Mutations in a minibinder against a DUF3016 domain-containing protein

The target was a DUF3016 domain-containing protein from Undibacterium.

Target sequence: MKQVLFSLITACVFVGSACAGEAKVSWQELEKFTDIRAANESQQGFQTRIVKEFDLIFADLAKSLPDGYQLEVNVTDLDLAGEVNAANRALRIVKPVSWPRMRFTYTLKNAGNEVLASGKESLKDMGFMSGSRTPSGISSFPYEEKMLHDWFVRQQRAKIFPK

Starting binder: DDDDDDYYYLVVADVYFEGEIYEIRFDVPVSMSEEEIYEYSRRKALRLLSKYLKKPISDIRNIELELRIFRRRIKR

Predicted starting complex, target first:
């Protein structure tokens, strides 16, 4: 008979390891991006918010990666959902034809700094106005956040990223 | 977190009118209640949309608002 299984100590307490990957995001020249136009706020302030909040989106996605993994992203273009109207710049008008788009490259590295995957993405979400989802509340860009979340889940389902 | 002096609310209001969505962004103090934020957002939306559509507010009172409210730290 096996011993009583040091139940007290072997309580299989390895549950709940808070493994967390990281993201490292770099940005190409923002002035060359397709549409990151501010409406009624300063362009510089709006661009600062975009960089900060999209960095947070990628960081949040990377949390599902194993401990020590690093997702490196270089953003090369962003076309925010909607358009800023030249006749009234206080508004961004969101229509089904104004879907979000984003271009970036990425590199996924494991804890040993080995490249596991890399790619060049040109995302768009032509159905962005349909379907319901619970936003995470991480960013003030819910359409783009959903598009990136869906992309990340697709990498996991395709076994390109670990789950 | 009880230190309201260091924070503000970013409000992102989606204004639905006649099948279109108009997105408006603005800051308000964290001292505003949820009800105050909604009332402020509605007044701001009506004013901006009235100007954009060139219609009096009486013609557009049936807008619908969806608010997303984010607590942000004051920089510096």
């Amino acid at each position: 008979m096996k011993q009583v299984l040091f139940s007290l100590i072997t309580a299989c307490v390895f549950v709940g390891s808070a493994c967390a990957g990281e993201a490292k995001v770099s940005w190409q020249e923002l002035e060359k991006f397709t549409d990151i136009r501010a409406a009624n706020e300063s362009q510089q302030g709006f661009q600062t918010r975009i960089v900060k909040e999209f960095d947070l989106i990628f960081a949040d996605l990377a949390k599902s990666l194993p401990d020590g993994y690093q997702l490196e992203v270089n953003v090369t273009d962003l076309d925010l959902a909607g358009e800023v109207n030249a006749a009234n710049r206080a508004l961004r008008i969101v229509k089904p034809v104004s879907w979000p788009r984003m271009r970036f490259t990425y590199t996924l590295k494991n804890a040993g700094n080995e490249v596991l995957a890399s790619g060049k993405e040109s995302l768009k979400d032509m159905g962005f106005m349909s379907g319901s989802r619970t936003p995470s509340g991480i960013s003030s860009f819910p359409y783009e956040e959903k598009m990136l979340h869906d992309w990340f889940v697709r990498q996991q389902r395709a076994k390109i990223f670990p789950k | 977190d009880d230190d309201d002096d260091d924070y503000y609310y970013l409000v992102v209001a989606d204004v639905y009118f006649e099948g279109e969505i108009y997105e408006i962004r603005f800051d308000v103090p964290v001292s505003m209640s949820e009800e105050e934020i909604y009332e402020y957002s509605r007044r701001k939306a009506l004013r901006l949309l009235s100007k954009y559509l060139k219609k009096p507010i009486s013609d557009i009172r049936n807008i619908e608002l969806e608010l997303r409210i984010f607590r942000r730290r004051i920089k510096r």

All structures and binding outcomes here were computed, not measured.

1. Glu20→Asn + Glu23→Arg + Phe70→Pro. In the starting binder, the first reference, Glu20 touched target Lys95, Glu23 paired backbones with target Arg92, and Phe70 rested on target Ser139 and Ser140. The mutant was less likely to bind, by the model. It had no reliable placement, perhaps because proline disrupted the third strand or the new arginine repelled target Arg92.

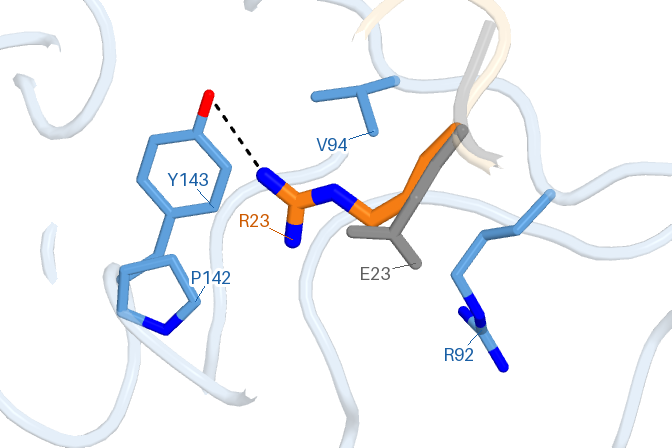
Glu23→Arg near target Arg92 and Val94, with the old side chain gray, the new one orange and target residues blue. In every panel, a dashed line is a polar contact in that particular model; a bond that most other predictions lack is treated as absent in the text.

2. Leu48→Val + Arg68→Val. Leu48, in the binder's helix, had contacted target Ala90, while Arg68 lay against target Pro142. The modelled interaction got weaker. No dependable complex emerged; valine, shorter and less suited to helices, may have been a poor substitute for leucine.

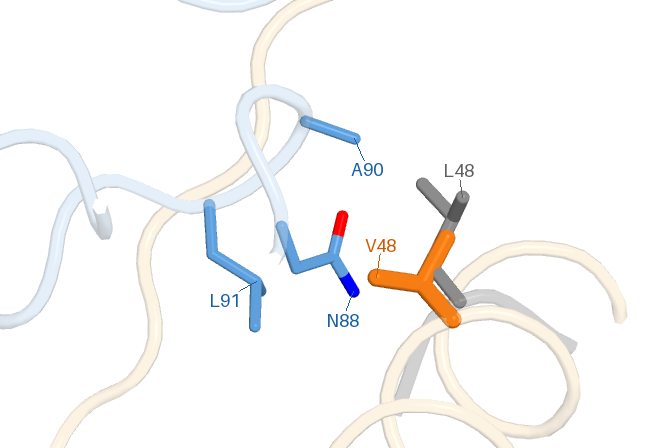
Leu48→Val beside target Asn88, Ala90 and Leu91.

3. Glu23→Gln + Arg25→Lys. On the second strand, Glu23 had paired with target Arg92, while Arg25 met target Phe46 and Phe141 and hydrogen-bonded to Ser140. This mutant was inferior by the score. Its placement was uncertain, but lysine plausibly could not reproduce the bonding of arginine's flat guanidinium group.

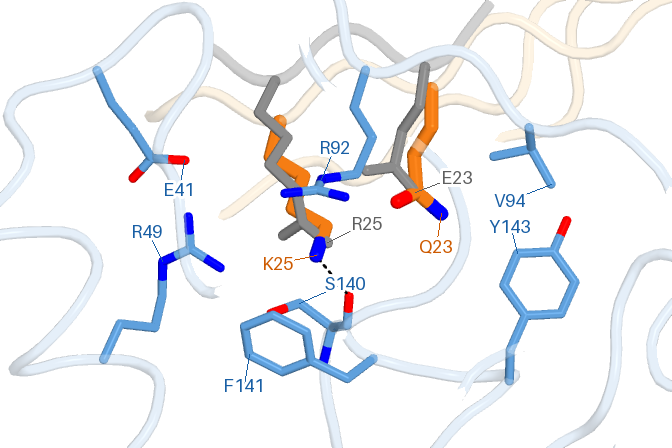
Arg25→Lys + Glu23→Gln with target Arg92, Ser140 and Phe141.

4. Leu10→Glu + Tyr52→Ser. Leu10, on the first strand, had touched target Arg49; helical Tyr52 had covered target Asn85, Asn88, Leu91 and Ile93. The modelled interaction became far stronger, and this mutant became the reference. Glu10 formed a salt bridge with target Arg49 and a hydrogen bond to target Ser140, despite the target's nearby Glu53. Ser52 touched target Leu91 and made a backbone hydrogen bond to target Asn88. Charge pairing, easier seating of the helix, or both could explain the gain.

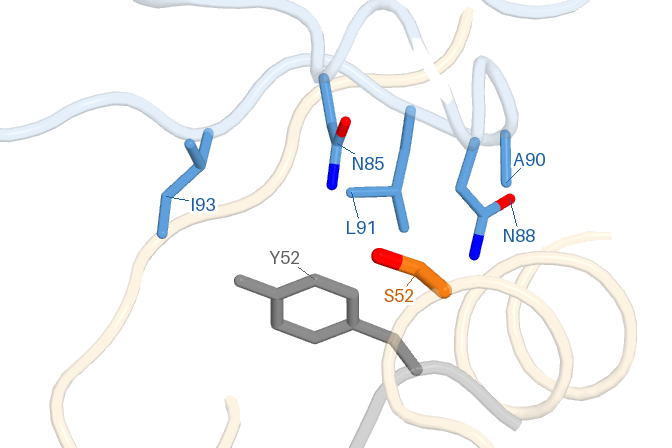
Tyr52→Ser among target Asn85, Asn88, Leu91 and Ile93.

5. Ser52→Tyr + Arg68→Lys + Ile69→Ser. Ser52 had met target Asn88 and Leu91, Arg68 touched target Pro142, and Ile69 had no consistent partner. The model rated binding far less likely. It found no convincing arrangement, possibly because bulk returned at position 52 or Ser69 destabilized the binder's sheet.

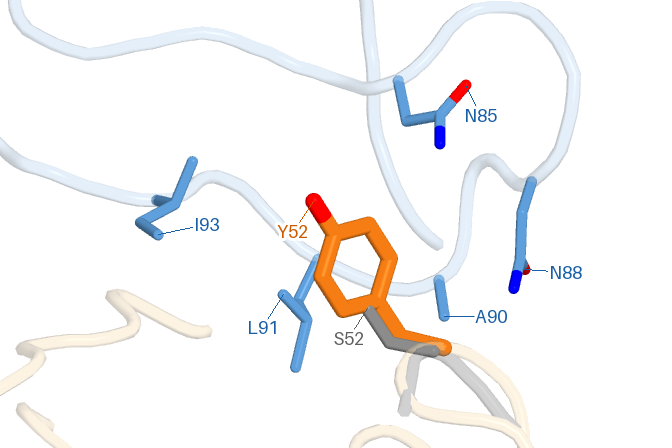
Ser52→Tyr, overlaid on the earlier design's pose, near target Asn88 and Leu91.

6. Tyr16→Asp + Glu23→Leu + Phe70→Ser. Tyr16 had lacked a stable contact, Glu23 paired with target Arg92, and Phe70 covered target Ile138 through Ser140. By the score, the result was far inferior. Leu23 kept the pairing and added packing against target Arg92, Val94 and Tyr143, but Ser70 only grazed its loop. Binder Glu10 and Arg25 each lost a hydrogen bond to target Ser140, suggesting that the ring had helped position that loop.

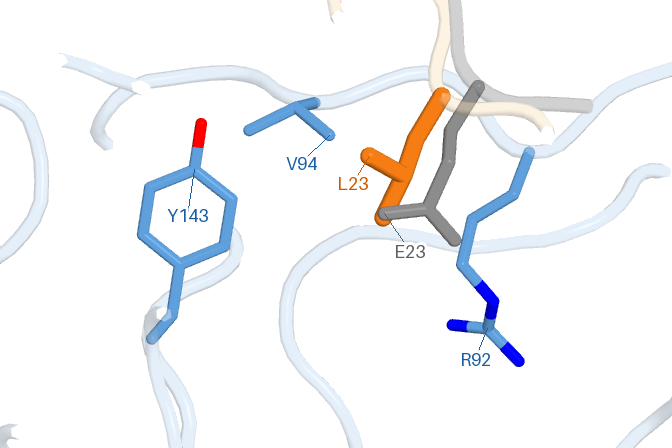
Glu23→Leu beside target Arg92, Val94 and Tyr143.

7. Glu20→Asp + Lys44→Arg + Lys75→Val. Glu20 had brushed target Ile93 and Lys95, Lys44 target Asn40, and Lys75 target Thr48 and Lys52. The modelled interaction weakened sharply. All three contacts stayed marginal, and binder Arg73 lost its backbone hydrogen bond to target Lys52. These small changes did not explain so large a drop.

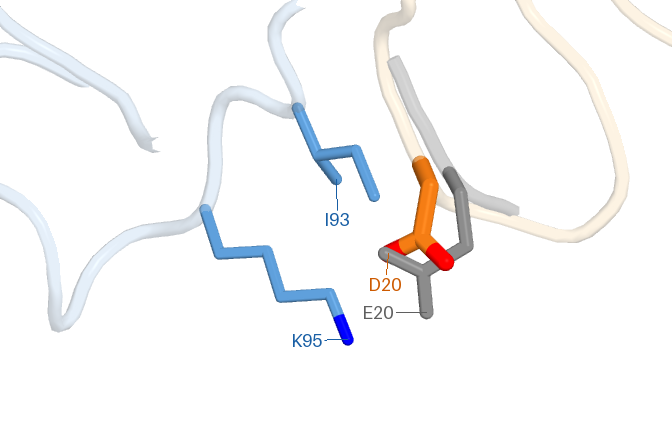
Glu20→Asp near target Ile93 and Lys95.

8. Arg25→Thr + Arg68→Ala. Arg25 had engaged target Asn40, Phe46, Ser140 and Phe141, and Arg68 target Pro142. Binding became much less likely, by the model. Thr25 touched only target Arg49, and Ala68 had no lasting contact. Losing Arg25's network was the likeliest cause, though it was not tested alone.

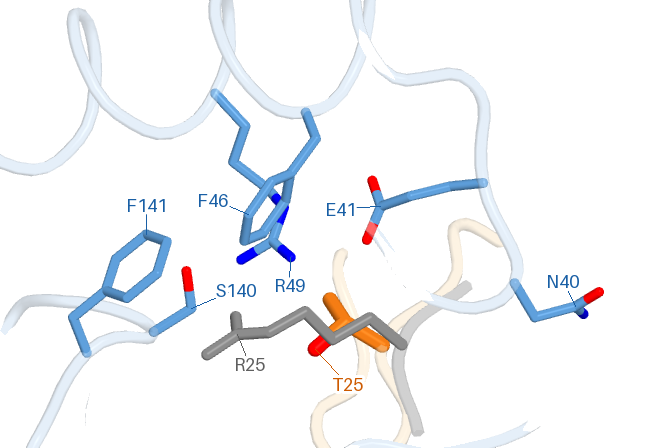
Arg25→Thr with target Phe46, Arg49, Ser140 and Phe141.

9. Glu10→Lys + Glu23→Thr + Phe70→Tyr. Glu10 had formed a salt bridge with target Arg49, Glu23 paired with target Arg92, and Phe70 lay along target Ile138 through Ser140. The score placed this mutant far below the reference. No trustworthy pose resulted; repulsion between Lys10 and target Arg49 was a plausible reason.

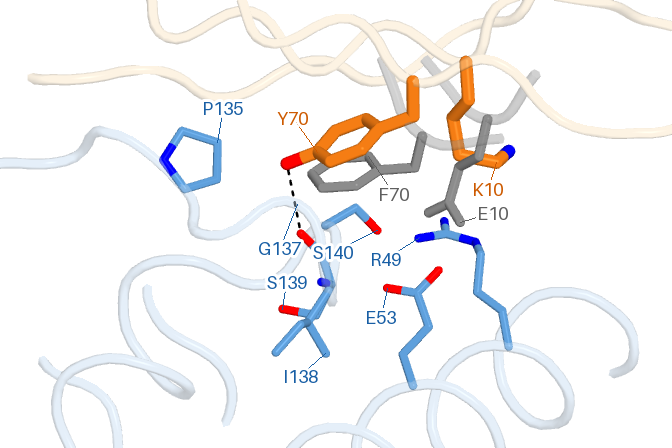
Phe70→Tyr + Glu10→Lys near target Arg49, Glu53 and Ser140.

10. Glu10→His + Ile24→Gln. Glu10 had bonded to target Arg49 and Ser140, while Ile24 sat against target Leu91. The mutant proved inferior by the score. His10 hydrogen-bonded to target Arg49, but Gln24 scarcely reached target Leu91. A polar amide probably suited that hydrophobic neighbor poorly, although the two effects were not separated.

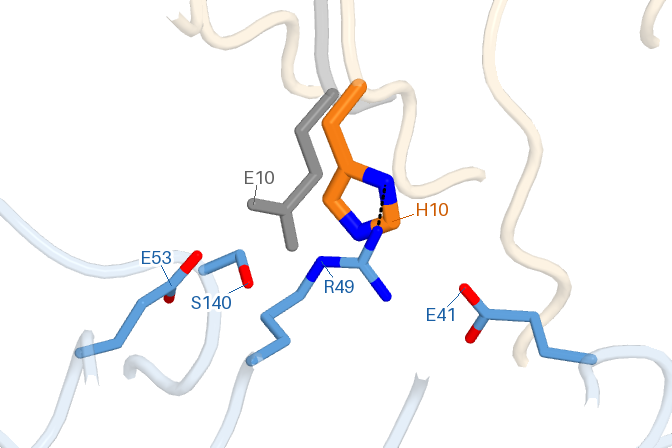
Glu10→His beside target Arg49, Glu53 and Ser140.

11. Glu10→Met + Arg25→Tyr. Both old residues had hydrogen-bonded to target Ser140; Glu10 also paired with target Arg49, and Arg25 met target Phe46 and Phe141. A far weaker modelled interaction followed. Both replacements touched target Arg49, but its salt bridges to binder positions 10 and 27 vanished, as did the Ser140 bonds. Packing apparently could not replace this polar network.

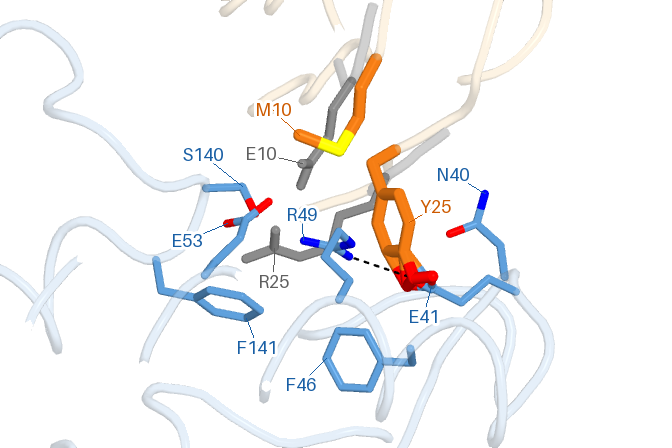
Arg25→Tyr + Glu10→Met among target Glu41, Phe46, Arg49 and Ser140.

12. Tyr22→Ser + Glu66→Thr. Tyr22 had covered target Leu91 and Ile93, and Glu66 formed a salt bridge with target Arg133. The model judged this mutant less likely to bind. Ser22 retained only target Leu91, and Thr66 lost the bridge. Reduced hydrophobic cover may have outweighed a new salt bridge from binder Glu20 to target Lys95.

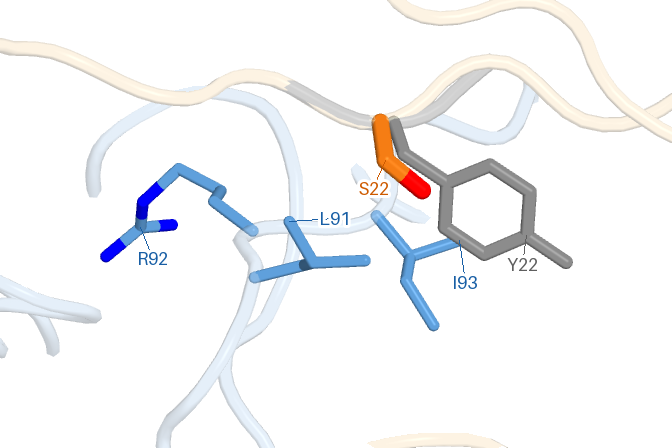
Tyr22→Ser beside target Leu91, Arg92 and Ile93.

13. Ser52→Asn + Glu66→Ser + Phe70→Tyr. Ser52 had contacted target Asn88 and Leu91, Glu66 target Arg133, and Phe70 target Ile138 through Ser140. The score was essentially unchanged, and the reference stayed. Asn52 still touched target Leu91, Ser66 lost the salt bridge, and Tyr70 hydrogen-bonded to the backbone of target Ser139. Either the bridge mattered little or gains offset losses.

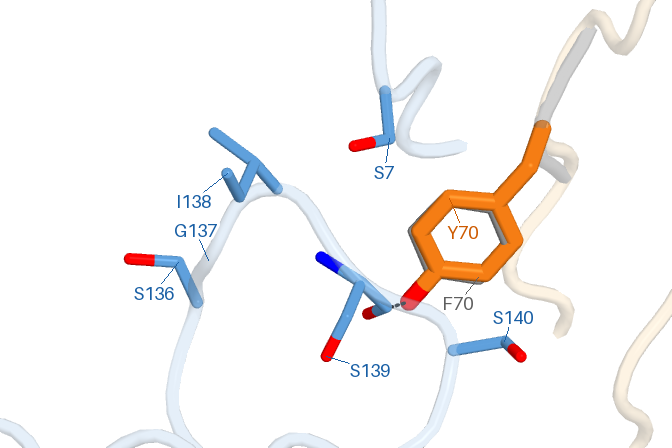
Phe70→Tyr along target Ile138, Ser139 and Ser140.

14. Glu20→Thr + Ser52→Tyr. Glu20 had skimmed target Ile93 and Lys95, while Ser52 met target Asn88 and Leu91. The modelled interaction weakened. Thr20 rested on target Lys95 and Tyr52 regained its original contacts, but binder Leu48, Arg72 and Arg73 lost those with target Asn40, Ile138 and Lys52, respectively. All three had appeared in mutant 4, suggesting that tyrosine's bulk altered how the binder sat.

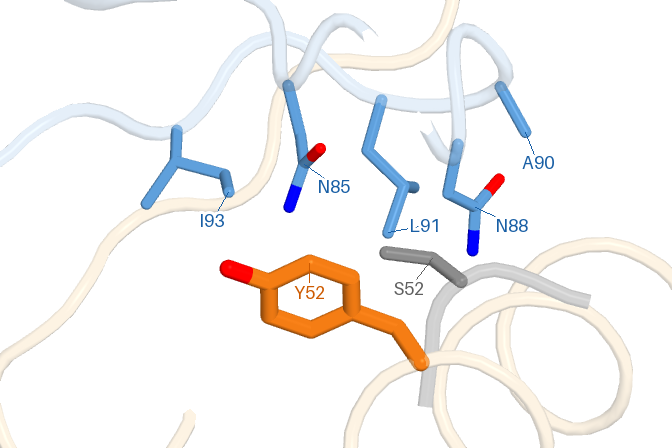
Ser52→Tyr among target Asn85, Asn88, Leu91 and Ile93.

15. Glu20→Val + Glu23→Gln. Glu20 had lightly touched target Ile93 and Lys95, and Glu23 paired with target Arg92. This mutant was far inferior by the score. Val20 contacted target Lys95 and Gln23 kept the pairing, so the contacts offered no explanation. Removing two negative charges beside a basic target segment might have contributed.

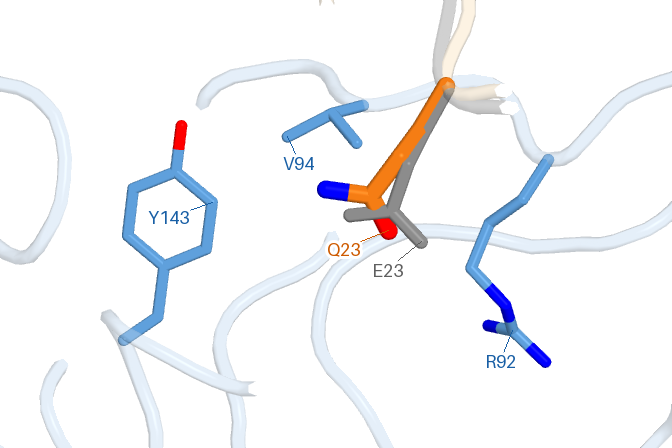
Glu23→Gln near target Arg92, Val94 and Tyr143.

16. Ile24→Phe + Phe70→Tyr + Arg72→Leu. Ile24 had touched target Leu91, Phe70 covered target Ile138 through Ser140, and Arg72 bonded to target Glu53 and the Ile138 backbone. By the model, binding was much less likely. The binder could not be placed reliably. Since mutant 13 tolerated Tyr70, crowding by Phe24 or loss of Arg72's salt bridge seemed likelier causes.

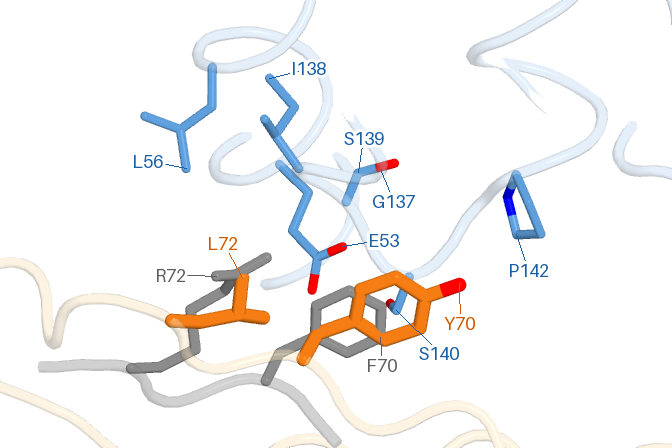
Phe70→Tyr + Arg72→Leu with target Glu53, Ile138 and Ser140.

17. Glu10→His + Glu23→Gln + Arg68→Lys. Glu10 had bonded to target Arg49 and Ser140 while close to target Glu53; Glu23 paired with target Arg92, and Arg68 touched target Pro142. The mutant was superior by the score and became the reference. His10 hydrogen-bonded to target Arg49, Gln23 kept the pairing, and Lys68 had no persistent contact. Relief of repulsion from target Glu53 may have helped, but each mutation had also appeared in an inferior combination, so none could take the credit.

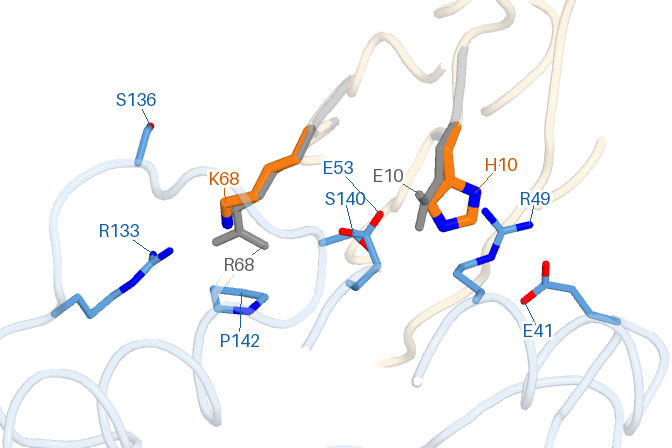
Glu10→His + Arg68→Lys near target Arg49, Glu53 and Pro142.

Mutant 17 was the best design, far more likely to bind than the start, by the model. It carried Leu10→His + Glu23→Gln + Tyr52→Ser + Arg68→Lys, and its interface was predicted with confidence.

Final binder: DDDDDDYYYHVVADVYFEGEIYQIRFDVPVSMSEEEIYEYSRRKALRLLSKSLKKPISDIRNIELELKIFRRRIKR

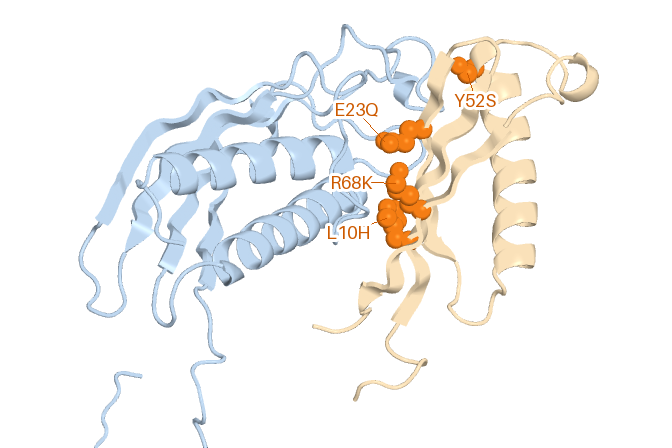
The final complex, with the target pale blue, the binder pale orange and side chains that differ from the start as orange spheres.

The predictions favored a binder strand pairing through the backbone at positions 21 and 23 with target Val94 and Arg92. Beside it, they favored hydrophobic cover of target Ala90, Leu91 and Ile93 by binder Tyr22, Ile24, Leu48 and Leu49, with a small polar residue at 52. Elsewhere, the preferred binder had Arg25 reaching target Phe46, Ser140 and Phe141; histidine or glutamate at 10, together with Asp27, engaging target Arg49; an aromatic ring at 70 against target Ser139 and Ser140; and Arg72 pairing with target Glu53.

They disfavored combinations that replaced binder Glu20, Ile24, Arg25 or Arg72, shrank Tyr22 or Leu48, removed the aromatic ring at 70, restored Tyr52, or put lysine or methionine at 10. Because every mutant carried several mutations, these preferences for individual positions remained inferences.